The target is a DUF424 domain-containing protein from Methanocella.

Target sequence: MMCVYLKVYNVGEEVLVAVCDEGLLGKEFSEGEVHLKVSMAFYGDESADYDEVVSALQDATIANLVGEQSVACAVENGFADASDVIYIEGVPHVQMVCM

Starting nanobody, numbered sequentially along the chain: EVQLVESGGGVVQPGGSLRLSCAASGFNSGDYVDHWVRQAPGKGPEWVSSITAFGTLILYADSVKGRFTISRDNSKNTLYLQMNSLRPEDTALYYCARTRHRGLFVRPRLGDLDYSSQGTLVTVSS

The predicted pose of the binder on its target:
Amino acid sequence: MMCVYLKVYNVGEEVLVAVCDEGLLGKEFSEGEVHLKVSMAFYGDESADYDEVVSALQDATIANLVGEQSVACAVENGFADASDVIYIEGVPHVQMVCM
Amino acid sequence: EVQLVESGGGVVQPGGSLRLSCAASGFNSGDYVDHWVRQAPGKGPEWVSSITAFGTLILYADSVKGRFTISRDNSKNTLYLQMNSLRPEDTALYYCARTRHRGLFVRPRLGDLDYSSQGTLVTVSS
């Protein structure tokens, strides 16, 4: 069972979908010069299942995903390329622009 | 026409603080990474900090880590640099820059900045 938060933003003509693994919310990770913030203000605290995430990503023009479950969902369904995923303290993160 | 216009420079004493702002205009869409770059007198440009469009990834040069904070307010199309605990070696022309997001987030190559501002002078002296 997938444990993620999902938040959808309509920003002008863009549809931004933000997804993070439930256990990561509010945490920060740093590795070298890179700092990753899993901000509650951005990712929210409203849970979603796998199908809800897939459905939201189909409509997205921008997707921002953090965590193993969130990123795996996007990669498995062809929304993100595994080669674009970065890791900060072992936490995967990817951002997509579907323009 | 796209433009980046910075402000907030000035003269401060060591240990002081300044907040720089950079207003973006003419950018109609896209996923941009914002940067602060500085150039001290007689030296080449030095990357300072970067922030992704939604603030989830932030990068700092070691020389400013813990003292400077980058932020952006997308509703105002404005990038900020809060500079605390300023030292004489922070004296430089500070400018903002913007690159189109192209995949992995790493320190920008300063020759590859798509857009940059003119700069605002920060002088840290007694």

All structures and binding effects here are computed estimates, and it would take experiments to confirm them.

## Round 1: L59->K

The binder's L59 rests against the target's E33 and V34, so what happens with L59->K? Predicted affinity falls, and the starting design remains the incumbent. The model finds no reliable pose for the variant, leaving no contacts to explain the loss, but a nearby glutamate evidently does not guarantee a benefit from lysine.

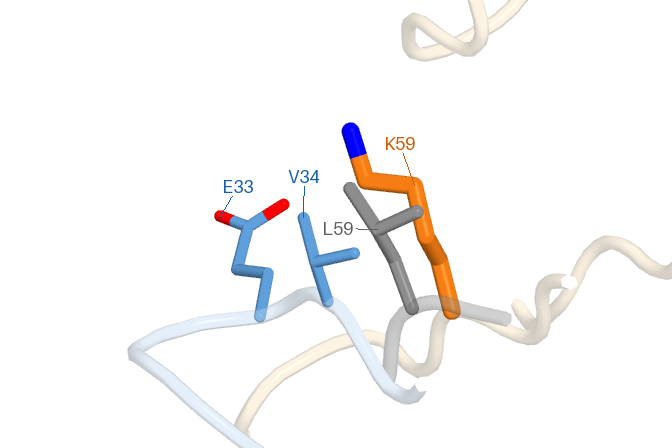
L59->K beside E33 and V34, with the old side chain gray, the new one orange and target residues blue. Each close-up shows one of several predicted models, with close polar atoms joined by dashes; only those that persist from model to model count as bonds in the text.

## Round 2: T56->D and L59->R

Binder T56 pairs backbones with target K37, touches F42 and Y43, and hydrogen-bonds to N64. What if T56->D is combined with L59->R, next to target E33 and V34? Computed binding goes down, and the pair is dropped. With two replacements and no dependable pose, neither new charge can be singled out.

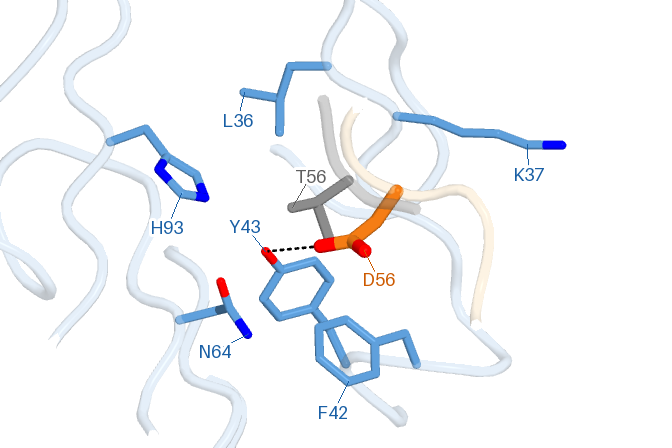
T56->D among target residues K37, F42, Y43 and N64.

## Round 3: G55->W

How does G55->W fare, at a binder glycine that only grazes target K37? The variant is expected to be a weaker binder. Its placement is uncertain, so we can only speculate that the loop needs glycine's flexibility or lacks room for tryptophan.

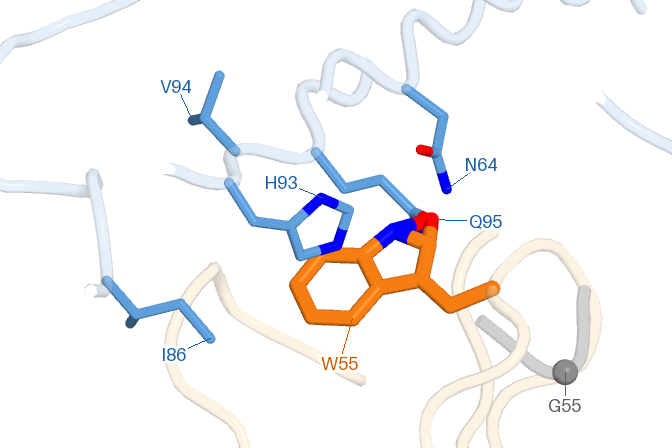
G55->W with target residues N64, I86, H93 and Q95.

## Round 4: L104->T

Binder L104 leans on target I86. What does the smaller, more polar side chain of L104->T do? Predicted affinity rises sharply, and this design becomes the incumbent.

T104 still touches target I86, adds packing against H93 and V94, and hydrogen-bonds to the backbone of D84 and Q95. Its own backbone also pairs with that of Q95. Threonine probably lets the loop settle closer, while its hydroxyl satisfies backbone groups that leucine's hydrocarbon side chain cannot.

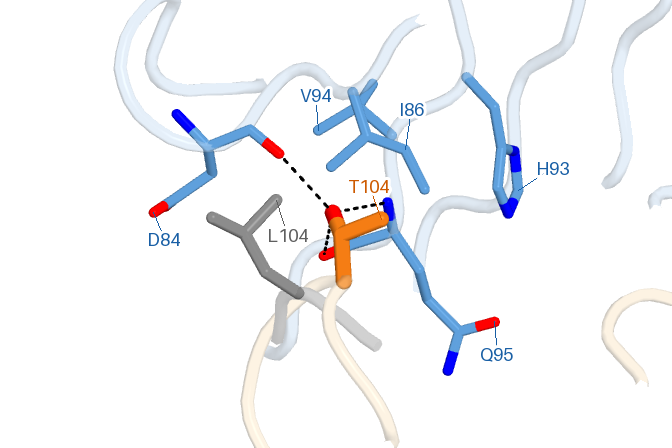
L104->T near target D84, I86, H93, V94 and Q95, with the old binder overlaid on the new pose.

## Round 5: G30->L and D31->R

Binder G30 has no lasting contact, while D31 touches target I62 and hydrogen-bonds to Q95. What comes of G30->L together with D31->R? Computed binding goes up, and both replacements join T104 in the incumbent.

L30 lies against target V11 and E14. R31 packs along target E14 and V97, forms a salt bridge with E14 and hydrogen-bonds to the C98 backbone. Elsewhere, binder T56 gains a bond to target N64, and T104 loses touch with target V94. Added nonpolar contact and a better charge match could both help, though their shares cannot be separated.

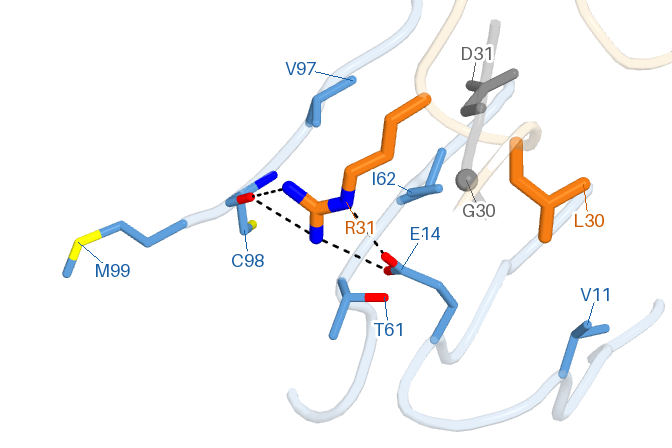
G30->L and D31->R with target residues V11, E14, I62, V97 and C98.

## Round 6: L57->Y and H101->I

Binder L57 nestles among target L36, I86 and H93, while H101 touches target Q95 and V97 and hydrogen-bonds to Q95. How do L57->Y and H101->I work together? Predicted affinity falls steeply, so the incumbent stays.

Y57 reaches target V34 and I88 and bonds to H93, but leaves L36. I101 keeps only target V97, and binder R31 and T56 also lose contacts. The larger ring may disturb the fit, and the missing Q95 bond may add to the cost.

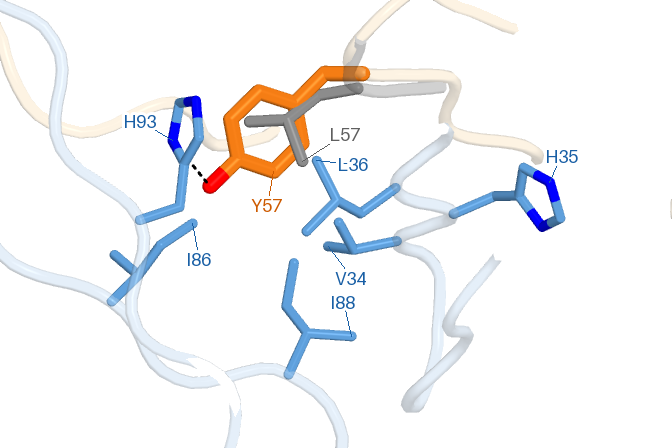
L57->Y among target residues V34, L36, I86, I88 and H93.

## Round 7: L59->Q and H101->I

What if H101->I, beside target Q95 and V97, is paired with L59->Q, beside target E33 and V34? The result is expected to be a weaker binder. Q59 keeps both of leucine's neighbors, but I101 again gives up target Q95, and binder L57 loses target I86. A few packing gains elsewhere apparently fail to compensate, and either replacement could be responsible.

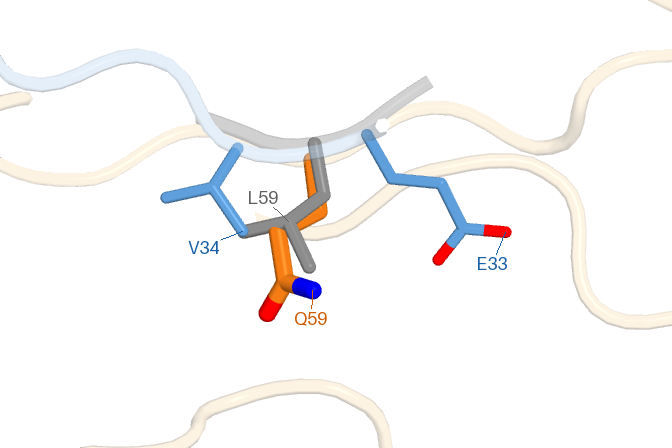
L59->Q next to target E33 and V34.

## Round 8: L59->R

What does L59->R do alone, where the binder's leucine meets target E33 and V34? Computed binding goes down a long way. R59 retains both contacts and even forms a salt bridge with E33. However, binder W47 loses E33, and T104 loses its hold on target D84 and I86. The long, charged side chain may gain its ion pair at the expense of the surrounding fit.

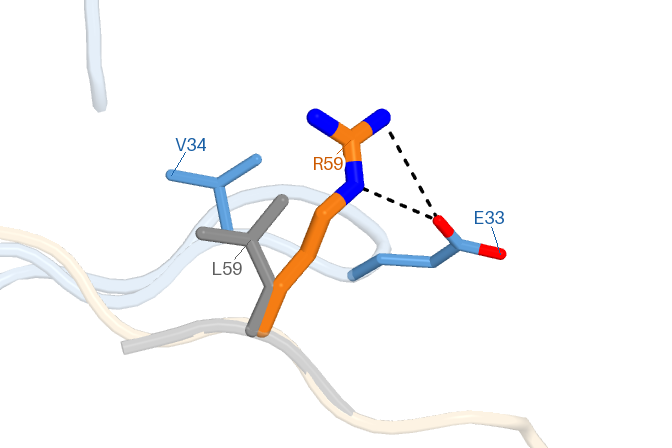
L59->R next to target E33 and V34.

## Round 9: L59->I

Do target E33 and V34 distinguish the leucine touching them from its isomer in L59->I? They appear to, as predicted affinity falls sharply. I59 keeps E33 but no longer reaches V34. Isoleucine branches closer to the backbone, which suggests that this site depends on leucine's shape as well as its nonpolar character.

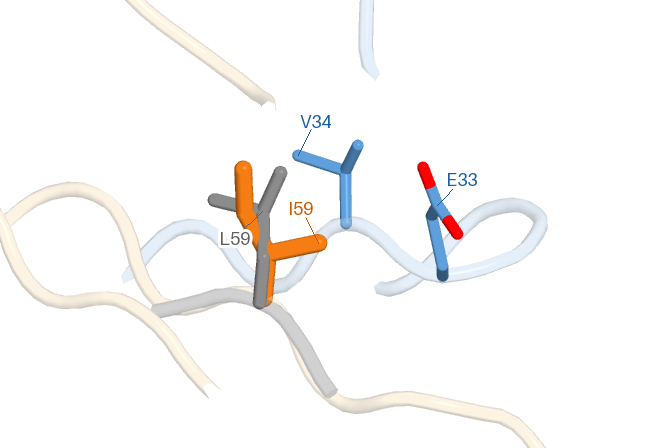
L59->I next to target E33 and V34.

## Round 10: T56->K

Binder T56 sits against target F42 and Y43, with hydrogen bonds to N64 and the K37 backbone. What follows from T56->K? This variant is expected to be a much weaker binder. K56 keeps the backbone pairing and target F42 and finds a bond to S39, but loses Y43 and N64. Compact threonine seems better able to serve aromatic and polar neighbors at once.

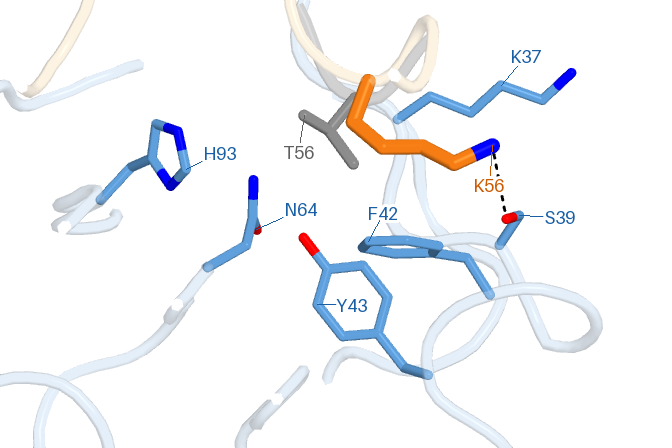
T56->K with target residues K37, S39, F42, Y43 and N64.

## Round 11: T104->Q

The incumbent's T104 bonds to the target backbone at D84 and Q95 and touches I86. How does another polar residue compare, in T104->Q? Computed binding goes down. Q104 rests against D84 and I86 without any of those hydrogen bonds, probably because its polar group sits too far along the side chain.

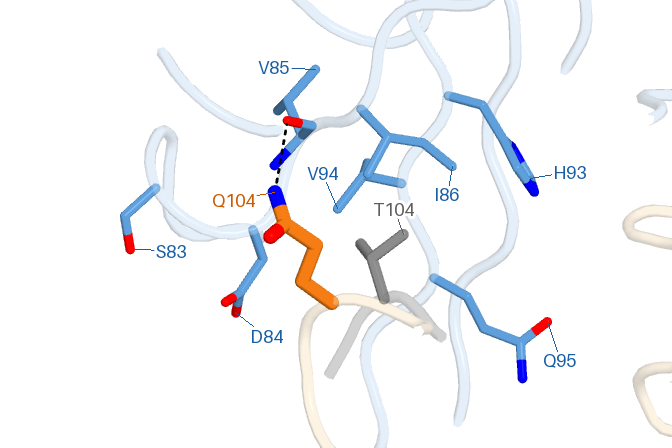
T104->Q with target residues D84, I86 and Q95.

## Round 12: R31->G and T104->F

Binder R31 engages target E14, V97 and C98, and T104 engages target D84, I86 and Q95. What is the effect of R31->G plus T104->F? Predicted affinity falls heavily.

G31 merely brushes target I62, and F104 touches target D84 and I86 without hydrogen bonding. Binder R100 picks up a salt bridge to target E14, but that seems too little to offset the polar contacts lost at both sites.

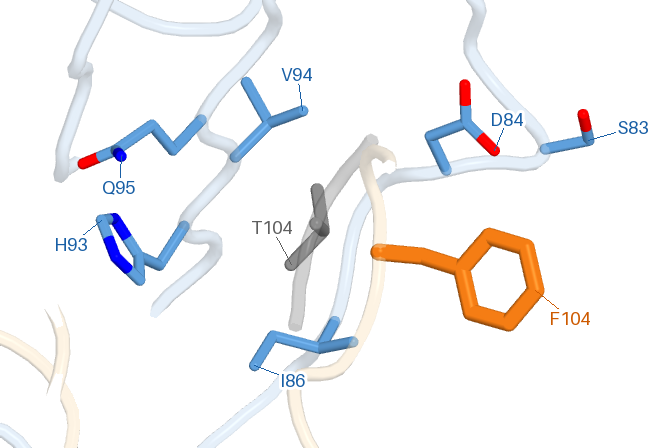
T104->F with target residues S83, D84, I86 and Q95.

## Round 13: L57->S

How does the contact between binder L57 and target L36, I86 and H93 respond to L57->S? Computed binding goes down markedly. S57 makes a hydrogen bond to H93, but leucine's packing is gone. This largely nonpolar patch likely gains more from being covered than from a new polar partner.

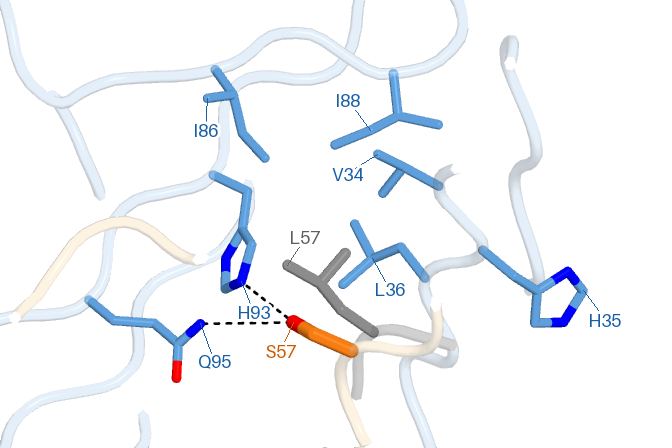
L57->S among target residues L36, I86 and H93.

## Round 14: N28->T and G103->D

Binder N28 hydrogen-bonds to target E14, and G103 lightly touches target Q95. Where do N28->T and G103->D lead? The design is expected to be a far weaker binder.

T28 loses the E14 bond and only skims target V11. D103 puts a negative charge near target D84, while binder T104 loses bonds to the D84 and Q95 backbone. Repulsion may displace the loop, although the change at 28 could contribute too.

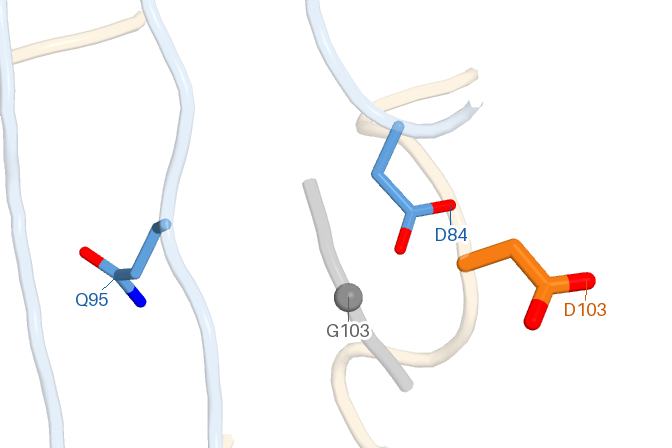
G103->D near target D84 and Q95.

## Round 15: G103->L

What about the uncharged G103->L alone, at the glycine that skims target Q95? Predicted affinity falls by a wide margin. L103 meets target D84, but neighboring T104 loses target I86 and a bond to the Q95 backbone. Since both replacements at 103 come with disruption at 104, glycine's small size or backbone freedom probably helps position the threonine.

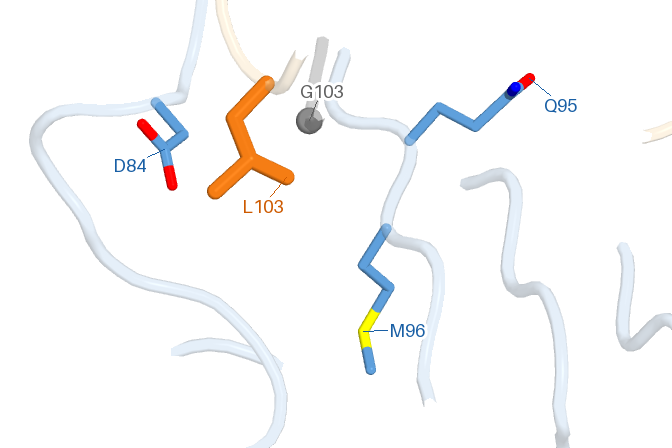
G103->L near target D84, Q95 and M96.

## Round 16: N28->T and T104->F

Binder N28 bonds to target E14, and T104 to the target backbone at D84 and Q95. How does N28->T fare with T104->F? Computed binding goes down. T28 has no stable partner, and F104 hardly reaches D84. Lost hydrogen bonds are a plausible cause, but the pair does not reveal which site matters more.

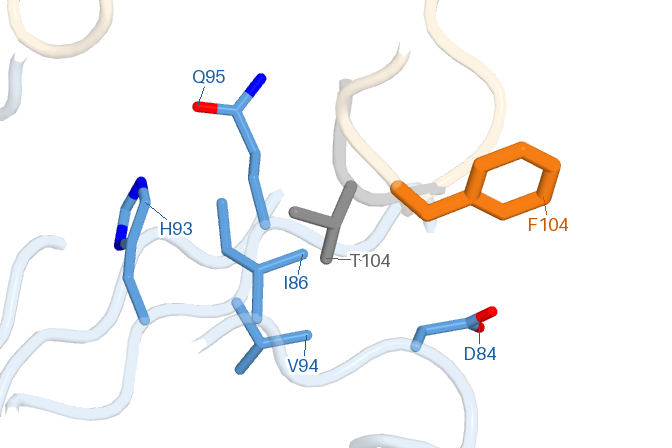
T104->F with target residues D84, I86, H93 and Q95.

## Round 17: H101->Y

Binder H101 lies against target Q95 and V97 and bonds to Q95. What does changing its ring with H101->Y do? Predicted affinity falls. Y101 preserves the packing without the hydrogen bond, and binder T104 loses contacts with target D84, I86 and Q95. The bigger ring may nudge their shared loop out of place.

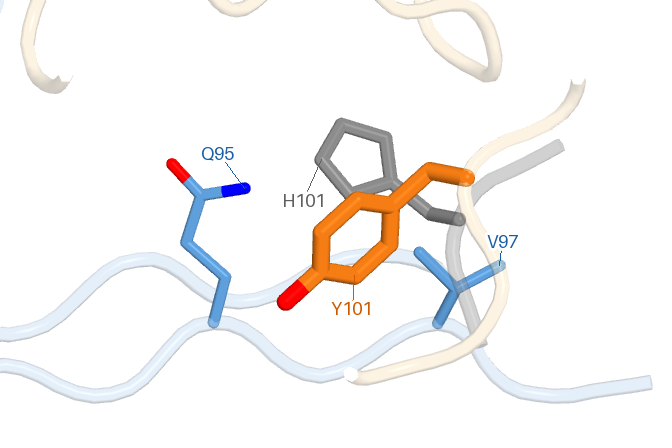
H101->Y beside target Q95 and V97.

## Round 18: N28->R and L59->S

With binder N28 bonded to target E14, and L59 against target E33 and V34, what do N28->R and L59->S bring? Computed binding goes down steeply. R28 finds no lasting contact despite its positive charge, and S59 keeps only E33. Losing V34 echoes round 9, though the missing E14 bond may also count.

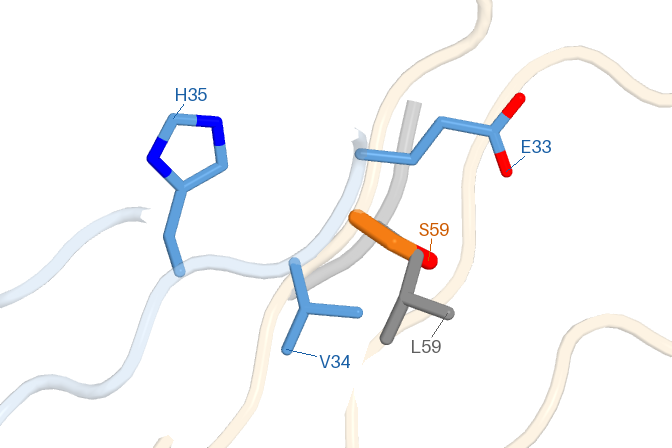
L59->S with target residues E33, V34 and H35.

## Round 19: R107->K

Binder R107 forms a salt bridge with target E33. Does R107->K, which keeps the charge, make a difference? The variant is expected to be a stronger binder and becomes the incumbent. K107 makes the same salt bridge, so the contacts do not explain the gain.

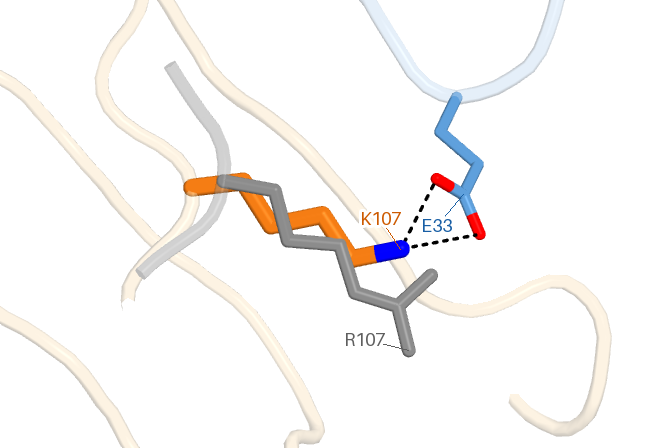
R107->K beside target E33.

## What the predictions favor

The best design overall carries G30->L, D31->R, L104->T and R107->K. Its interface is modelled with confidence, and its predicted affinity is far above that of the start.

Final sequence: EVQLVESGGGVVQPGGSLRLSCAASGFNSLRYVDHWVRQAPGKGPEWVSSITAFGTLILYADSVKGRFTISRDNSKNTLYLQMNSLRPEDTALYYCARTRHRGTFVKPRLGDLDYSSQGTLVTVSS

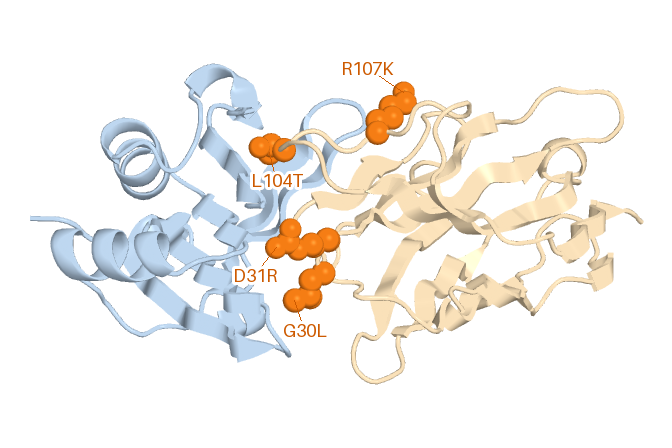
The whole final complex, with the target pale blue, the binder pale orange and side chains that differ from the start as orange spheres.

The predictions favor a binder whose residues 56, 58 and 60 pair backbones with target K37, H35 and E33. Along this stretch, they prefer a compact threonine at 56 near target N64, leucine at 57 to cover target L36, I86 and H93, and leucine at 59 against target E33 and V34. Nearby, binder F54 covers target L16 and F42, and glycine is preferred to tryptophan at 55.

The largest predicted gain comes from threonine at binder position 104, where a short polar side chain can bond to the target backbone at D84 and Q95. Glycine at 103 and histidine at 101 appear to support that arrangement. Around target E14, the favored binder combination is a hydrogen-bonding N28, a nonpolar L30 and a positive R31. Opposite target E33, lysine is preferred to arginine at 107.

The models argue against added bulk at binder positions 101, 103 and 104, charge at 56 or 59, a small polar residue at 57, and even a change of branching at 59. A new salt bridge or hydrogen bond is a poor trade in these predictions when it costs the close fit already in place.